# Editing a nanobody against the toxin RelE

The target was the addiction module toxin RelE, from Bacteria candidate phyla.

Target sequence: MAKFREVFEHPEFKRDKKQLTKRFRTLEDDLDNLINYSIYSYHKCNIDNKGIFRIPGLGFENPPVYKVRKFACKALKGKGAQTGLRLIYAYLKDEDRIELVEIYFKEKQSTECDKGRIKRRYFESV

Starting nanobody, numbered sequentially along its chain: QVQLQESGGGLVQAGGSLRLSCAASGSISSSDLAGWYRQAPGKQREFVAISNDEKTSYAGSVKGRFTISRDNAKNTVYLQMNSLEPEDTAVYYCNVIIDFRPYWGQGTQVTVSA

Every structure and outcome described here came from computed predictions of the interface, not from measurements.

## Variant 1: S31L, S57G and F100Y

In the starting binder, Ser31 of CDR1 touched target Lys50, and Ser57 of CDR2 touched target Cys45 and Ile47. Phe100 of CDR3 lay among target Leu34, Ser38, Asn49, Gly51, Ile52, Val68 and Phe71.

Together, the three edits were expected to reduce affinity, and the starting design was retained. The variant could not be placed reliably on the target, so no contacts could explain the loss or assign it to one edit.

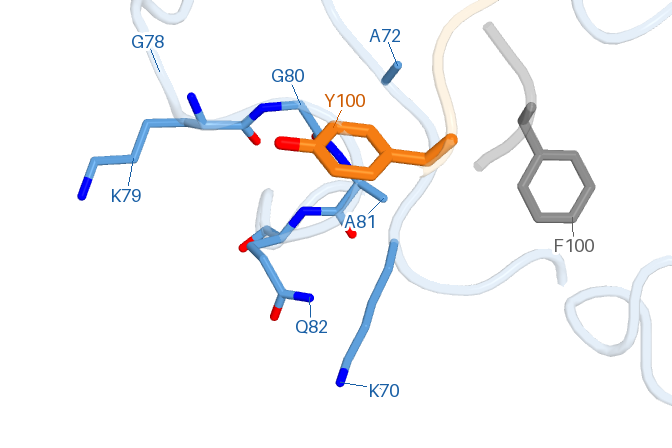
F100Y overlaid on the earlier pose near target Lys70, Ala72 and Gly80, with the old side chain gray, the new one orange and target residues blue. Dashes in these pictures mark polar contacts in a single prediction; some don't hold up in repeat predictions, and the text doesn't count them.

## Variant 2: F100V

This edit exchanged the binder's Phe100 ring, in its largely nonpolar site around target Leu34, Gly51 and Val68, for a compact branched side chain.

The exchange was expected to enhance affinity greatly, making this the best design so far. Val100 still touched those three residues, and its backbone formed a hydrogen bond with target Ser38. Binder Phe47 gained contact with target Tyr40 and Cys45, although binder Asn52 lost its hydrogen bond to the target Asp48 backbone. A smaller side chain probably let the loop settle more comfortably, despite touching fewer residues.

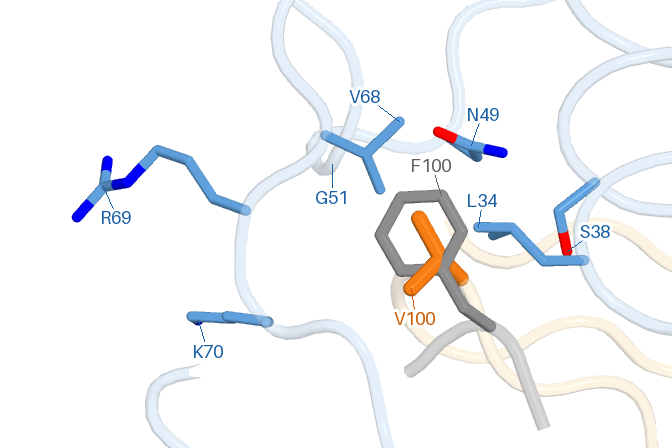
F100V among target Leu34, Ser38, Gly51 and Val68.

## Variant 3: R101F

Binder Arg101, in CDR3, rested against target Ala72. The edit replaced its positive charge with an aromatic ring.

Affinity was expected to stay about the same, so the edit was not adopted. Phe101 touched target Ala72 and Lys74, and binder Asp99 formed a salt bridge with target Lys70. Binder Ser31 lost a hydrogen bond to target Lys50, which may have offset those gains.

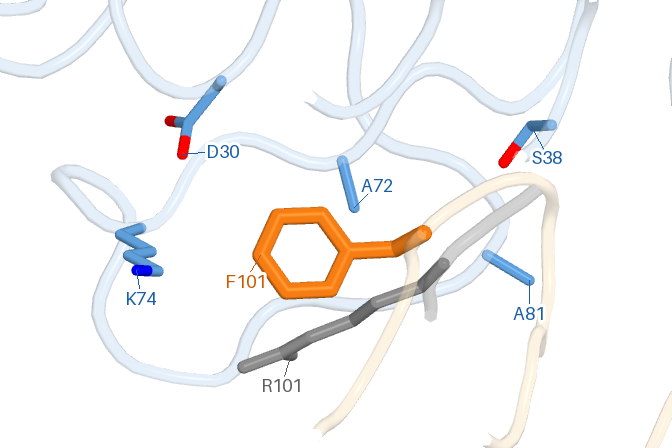
R101F beside target Ala72 and Lys74.

## Variant 4: L33P, K55R and R101F

Binder Leu33, in CDR1, touched target Ile47 and Asn49. Lys55, in CDR2, lay against target Asn46 and Ile47 and hydrogen-bonded to the Asn46 backbone. Binder Arg101 touched target Ala72.

This combination was expected to enhance affinity, and all three edits joined F100V in the best design so far. Pro33 and Arg55 kept their predecessors' contacts, Phe101 added target Lys74, and binder Asn52 regained its bond to the target Asp48 backbone. Since R101F alone had made little difference, proline may have steadied CDR1, or arginine may have offered better hydrogen-bond geometry. Neither edit was isolated.

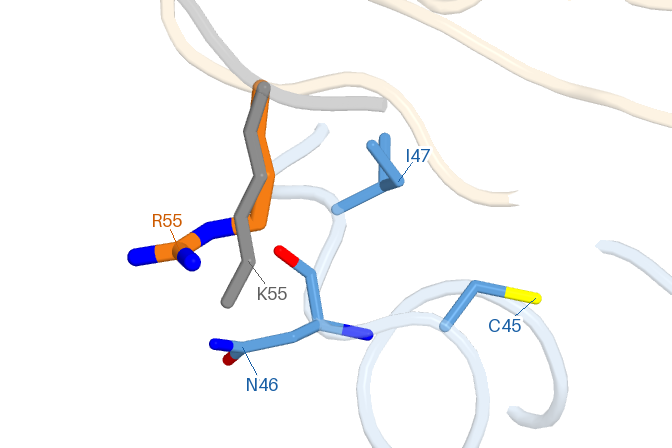
K55R beside target Cys45, Asn46 and Ile47.

## Variant 5: I50T, I97F and V100G

Binder Ile50, in CDR2, touched target Cys45 and Ile47, while Ile97, in CDR3, touched target Ser38. Binder Val100 sat against target Leu34, Gly51, Val68 and Phe71.

The edits were expected to reduce affinity sharply and were discarded. Thr50 kept both neighbors and Phe97 added target Asn49. Gly100 lost valine's packing and its bond to Ser38, forming a backbone hydrogen bond with Asn49 instead. Emptying a nonpolar site and loosening the loop was a plausible cause, though the other edits could have contributed.

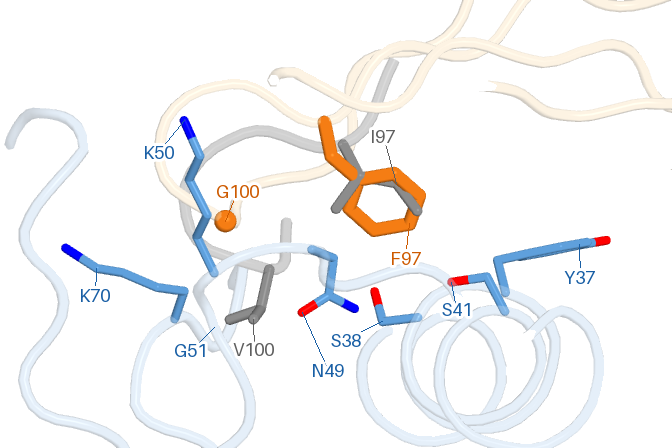
V100G and I97F near target Ser38, Asn49 and Gly51, with the old binder overlaid on the new pose.

## Variant 6: P33N

Binder Pro33, whose ring lay against target Ile47 and Asn49, became a polar asparagine.

Proline was retained, because the edit was expected to reduce affinity. The new asparagine kept both contacts and even added a hydrogen bond to the target Asp48 backbone, so contacts alone did not explain the result. Perhaps that bond failed to repay the cost of stripping water from the amide and giving up proline's rigidity.

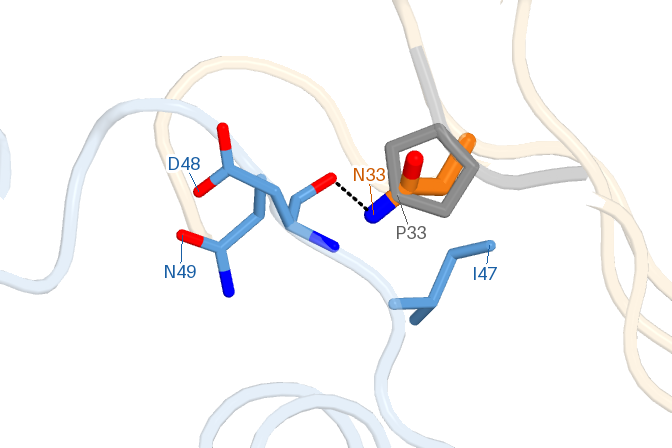
P33N beside target Ile47, Asp48 and Asn49.

## Variant 7: P33L, R55K and V100F

Three binder positions returned to their starting residues. Pro33 had touched target Ile47 and Asn49, Arg55 had bonded to the target Asn46 backbone, and Val100 had occupied the site by target Leu34.

The reversal was expected to reduce affinity greatly and was rejected. Leu33 kept proline's partners, but Lys55 touched only Ile47. Phe100 reached more target residues than valine while losing the backbone bond to target Ser38. This agreed with variant 2 in suggesting that the ring was too bulky, although its share of the loss was unknown.

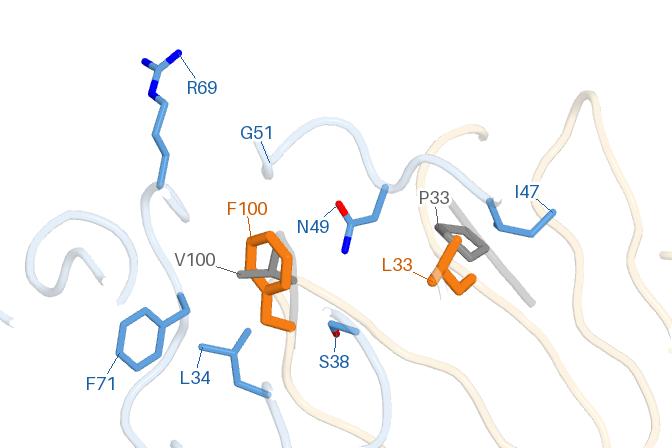
V100F and P33L with target Leu34, Ser38, Ile47 and Asn49.

## Variant 8: S57G

This edit removed the side chain of binder Ser57, which touched target Cys45.

Its removal was expected to reduce affinity, so serine stayed. Gly57 made no consistent contact with the target. Even this small contact seemed useful, though the extra backbone freedom of glycine might also have unsettled CDR2.

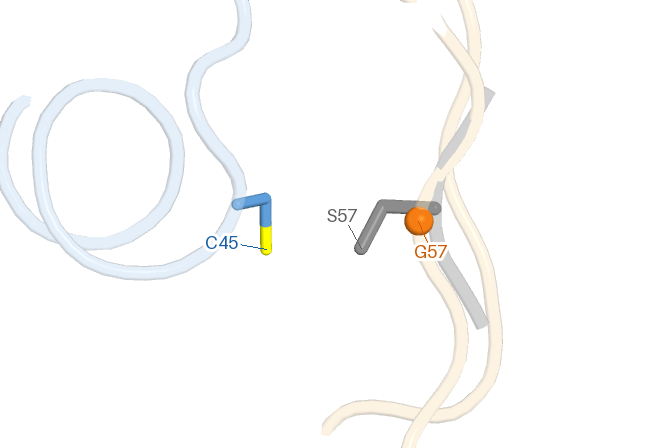
S57G beside target Cys45.

## Variant 9: R55K, V100F and F101R

Binder Arg55 bonded to the target Asn46 backbone, the Val100 backbone bonded to target Ser38, and Phe101 rested on target Ala72 and Lys74. Each reverted to its starting residue.

These edits were expected to reduce affinity by a wide margin, and none was kept. Both hydrogen bonds disappeared, and Arg101 only grazed its neighbors. Of the adopted edits, only L33P remained, and it did not appear sufficient alone. Once again, phenylalanine at position 100 coincided with loss of the Ser38 bond.

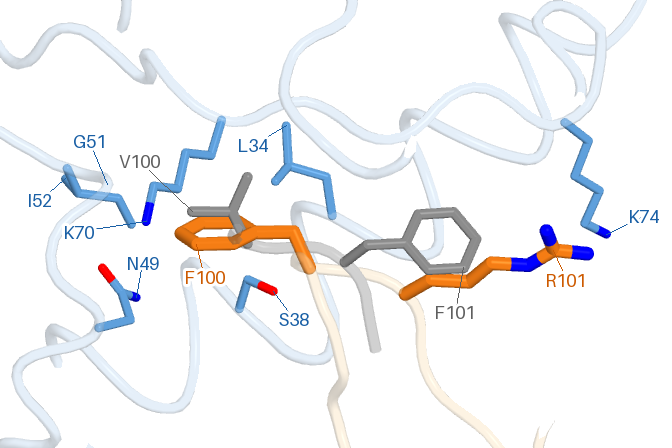
V100F and F101R with target Leu34, Ser38, Lys70 and Lys74.

## Variant 10: P33A, N52F and I97V

Binder Pro33 and Asn52 both touched target Ile47, and Asn52, in CDR2, also bonded to the target Asp48 backbone. Binder Ile97 touched target Ser38.

The variant was expected to reduce affinity severely and was dropped. No dependable binding arrangement emerged, leaving its contacts unknown. A phenylalanine side chain could not have supplied asparagine's hydrogen bond and might have crowded the target loop, but the three effects were not separable.

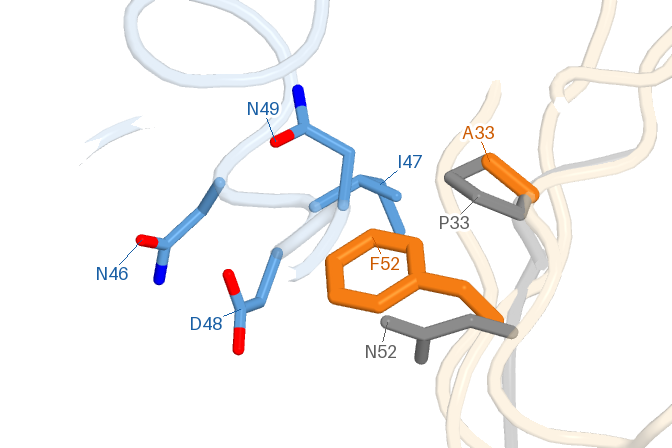
N52F and P33A overlaid on the earlier pose near target Ile47, Asp48 and Asn49.

## Variant 11: I50L

Binder Ile50, against target Cys45 and Ile47, became leucine, which has the same size but different branching.

Little change in affinity was expected, and isoleucine remained. Leu50 touched only Ile47, while binder Ser57 gained a hydrogen bond to the Cys45 backbone and framework Gln44 and Arg45 gained bonds near the target's N-terminus. The position apparently tolerated another hydrophobic shape of similar bulk.

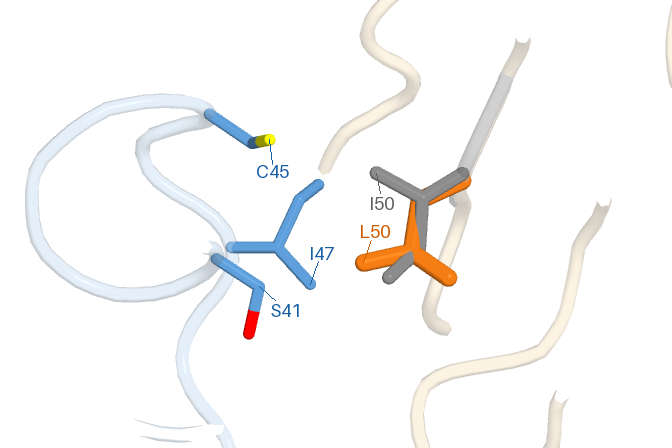
I50L beside target Ser41, Cys45 and Ile47.

## Variant 12: S57L

A larger, nonpolar leucine replaced binder Ser57 next to target Cys45.

The edit was expected to leave affinity essentially unchanged and was not carried forward. Leu57 kept the contact, but binder Phe47 and Ile50 both lost theirs with Cys45. Elsewhere, the binder's Pro102 backbone gained a hydrogen bond to target Asn33. The added bulk seemed to redistribute contacts without net benefit.

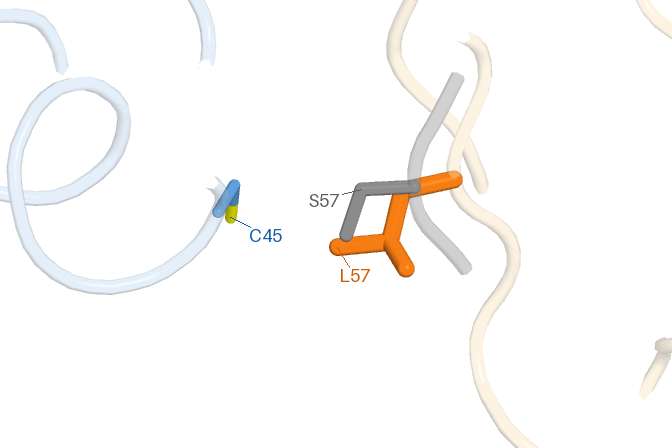
S57L beside target Cys45.

## Variant 13: R55P

Binder Arg55 lay along target Asn46 and Ile47, hydrogen-bonding to the Asn46 backbone. Proline took its place.

This single edit was expected to reduce affinity greatly, so arginine was kept. Pro55 retained only the Ile47 contact. Losing the reach to Asn46 probably mattered, and proline's restricted backbone may also have distorted the CDR2 turn.

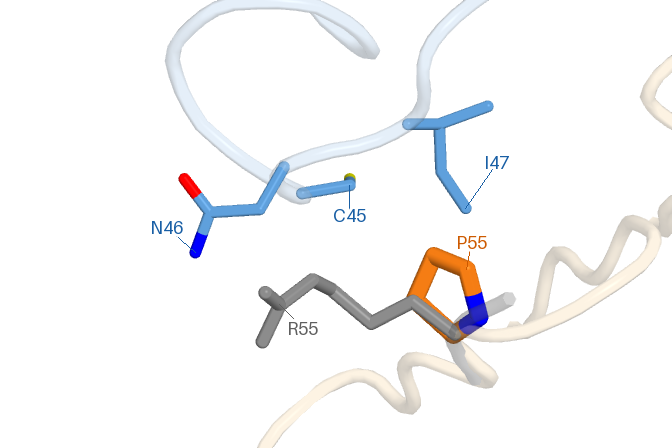
R55P beside target Cys45, Asn46 and Ile47.

## Variant 14: V100T

Binder Val100 touched target Leu34, Gly51, Val68 and Phe71. Threonine preserved its shape while exchanging a methyl group for a hydroxyl.

Predicted affinity held roughly level, and valine stayed. Thr100 kept Gly51, Val68 and the backbone bond to target Ser38. It lost Leu34 and Phe71 but bonded to the target Lys70 backbone, suggesting that a compact polar residue was acceptable when it found a partner. Binder Arg55 also lost its bond to target Asn46, so that bond alone was unlikely to explain variant 13.

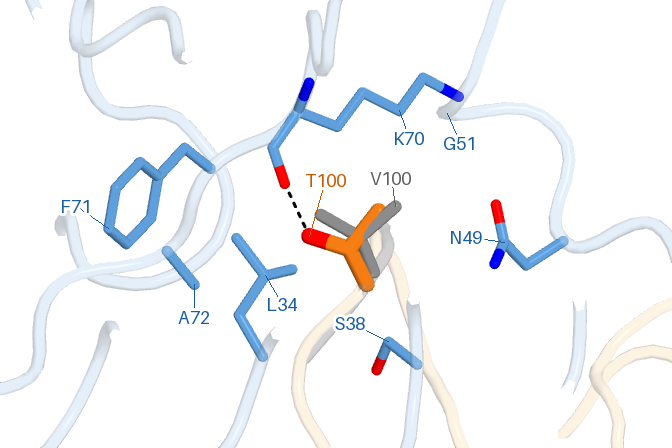
V100T among target Leu34, Ser38, Gly51 and Lys70.

## Variant 15: I50S

Binder Ile50, which covered target Cys45 and Ile47, was shortened to a polar serine.

The shorter residue was expected to reduce affinity and was not adopted. Ser50 made only glancing contact with target Ser41 and Ile47. Set beside the tolerated leucine, this suggested that the position needed enough nonpolar bulk to reach the target surface.

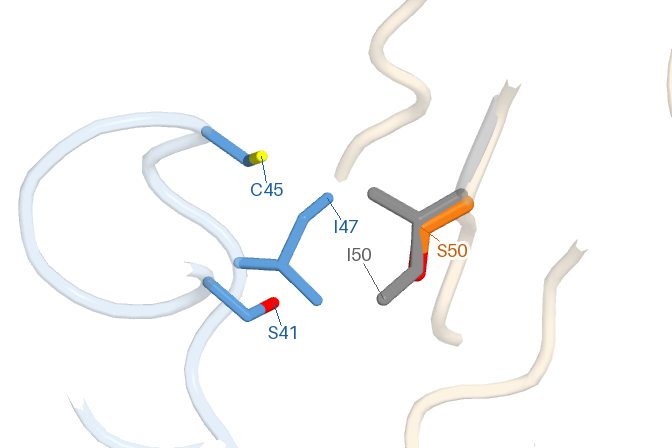
I50S beside target Ser41, Cys45 and Ile47.

## Variant 16: P33T, F101Y and P102L

Binder Pro33 touched target Ile47 and Asn49. In CDR3, Phe101 touched target Ala72 and Lys74, and Pro102 rested on the target helix at Asn33 and Tyr37.

Changing all three was expected to reduce affinity sharply, leaving the best design so far in place. Thr33 lost Asn49, Tyr101 traded Lys74 for target Lys70, and Leu102 kept both helix contacts. Removing two prolines may have loosened both loops, although the tyrosine could not be cleared of blame.

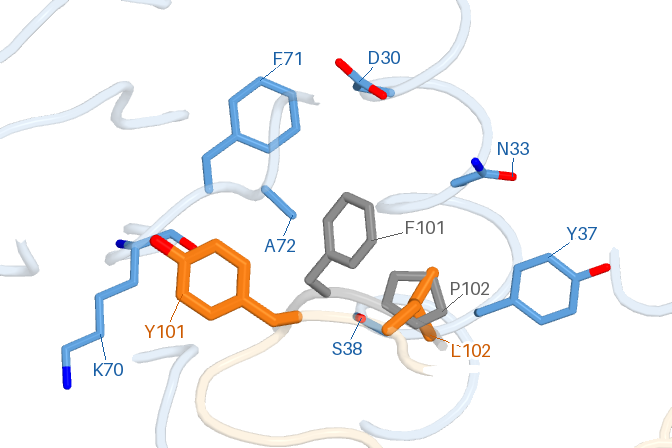
F101Y and P102L with target Asn33, Tyr37, Lys70 and Ala72.

## Variant 17: P33T, I50L and I97T

Binder Pro33 and Ile50 both lay against target Ile47, while binder Ile97 touched target Ser38.

The set was expected to reduce affinity and was put aside. Thr33 hydrogen-bonded to target Asn49, Leu50 touched target Cys45 and Ile47, and Thr97 shifted to Asn49. Binder Asp53 also gained a salt bridge with target Lys50. Because I50L alone had been neutral, one or both threonines were the likelier cause, despite the new polar interactions.

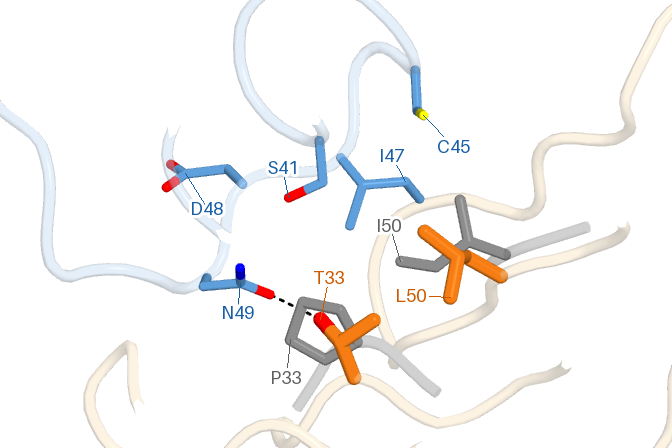
P33T and I50L with target Cys45, Ile47 and Asn49.

## Variant 18: V100A

Binder Val100, against target Leu34, Gly51, Val68 and Phe71, was trimmed to alanine.

No appreciable change in affinity was expected, so valine was retained. Of those neighbors Ala100 touched only Gly51, yet it preserved the backbone bond to target Ser38. Binder Trp104 also gained a hydrogen bond to target Asn33. Valine, threonine and alanine all allowed the Ser38 bond, whereas phenylalanine and glycine did not, suggesting that backbone placement mattered more than filling the site.

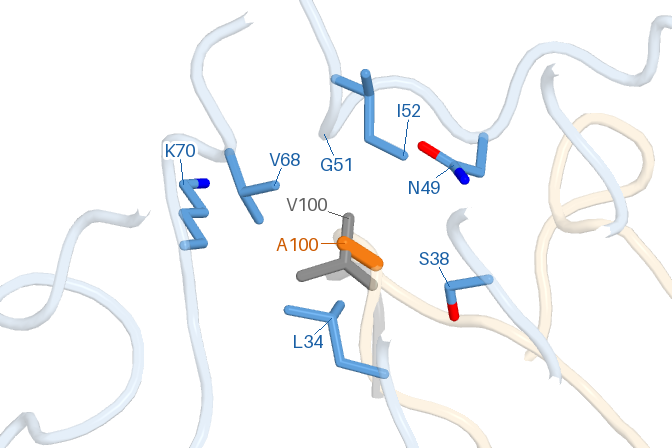
V100A among target Leu34, Ser38, Gly51 and Val68.

## Variant 19: S31N, I50V and S57H

Binder Ser31 only brushed target Asp48 and Lys50. Binder Ile50 touched target Cys45 and Ile47, and binder Ser57 also touched Cys45.

These edits were expected to reduce affinity and were not kept. Asn31 rested against Lys50, while Val50 and His57 preserved the earlier partners. The contacts therefore offered no clear explanation, and no single edit could be held responsible.

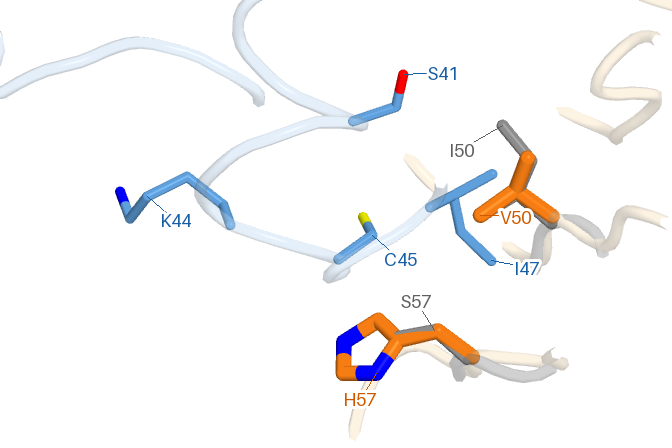
I50V and S57H with target Ser41, Lys44, Cys45 and Ile47.

## The design with L33P, K55R, F100V and R101F

The overall best was variant 4. Its four edits were expected to enhance affinity greatly over the starting nanobody, and its interface was predicted with moderate confidence.

Final sequence: QVQLQESGGGLVQAGGSLRLSCAASGSISSSDPAGWYRQAPGKQREFVAISNDERTSYAGSVKGRFTISRDNAKNTVYLQMNSLEPEDTAVYYCNVIIDVFPYWGQGTQVTVSA

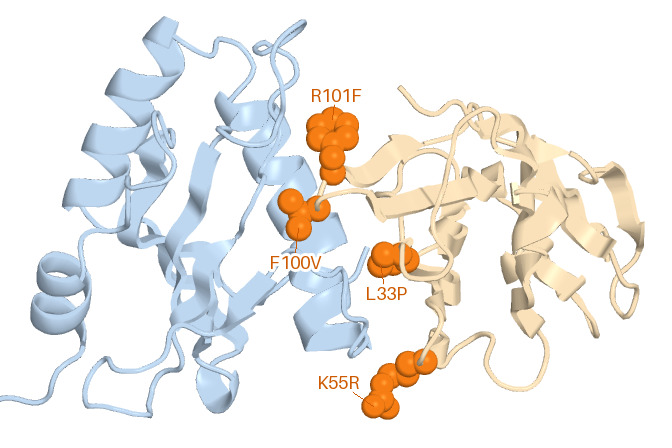
The whole final complex, with the target pale blue, the binder pale orange and the side chains that differed from the start as orange spheres.

## What the predictions favored against RelE

In CDR3, the predictions favored a compact residue at binder position 100, facing target Leu34, Gly51 and Val68, with its backbone bonded to target Ser38. Valine, threonine and alanine served about equally. Around it, the best design placed Ile97 against target Ser38, Phe101 against target Ala72 and Lys74, and Pro102 and framework Tyr37 and Trp104 against target Tyr37. Phenylalanine and arginine at position 101 were comparable when tested alone.

Along the target stretch from Cys45 to Asn49, the predictions favored proline at binder position 33, isoleucine or leucine at 50, and a long hydrogen-bond donor, arginine, at 55. Position 57 accepted serine or leucine against target Cys45. Binder Asn52 supplied a bond to the target Asp48 backbone, though its value was never tested separately.

The predictions disfavored phenylalanine at binder position 100, proline at 55, asparagine at 33, serine at 50 and glycine at 57. Glycine at 100 and phenylalanine at 52 were suspect, but appeared only alongside other edits. Extra contacts or hydrogen bonds did not reliably improve predicted affinity, which seemed to depend more on side chains that let the loops sit well against the target.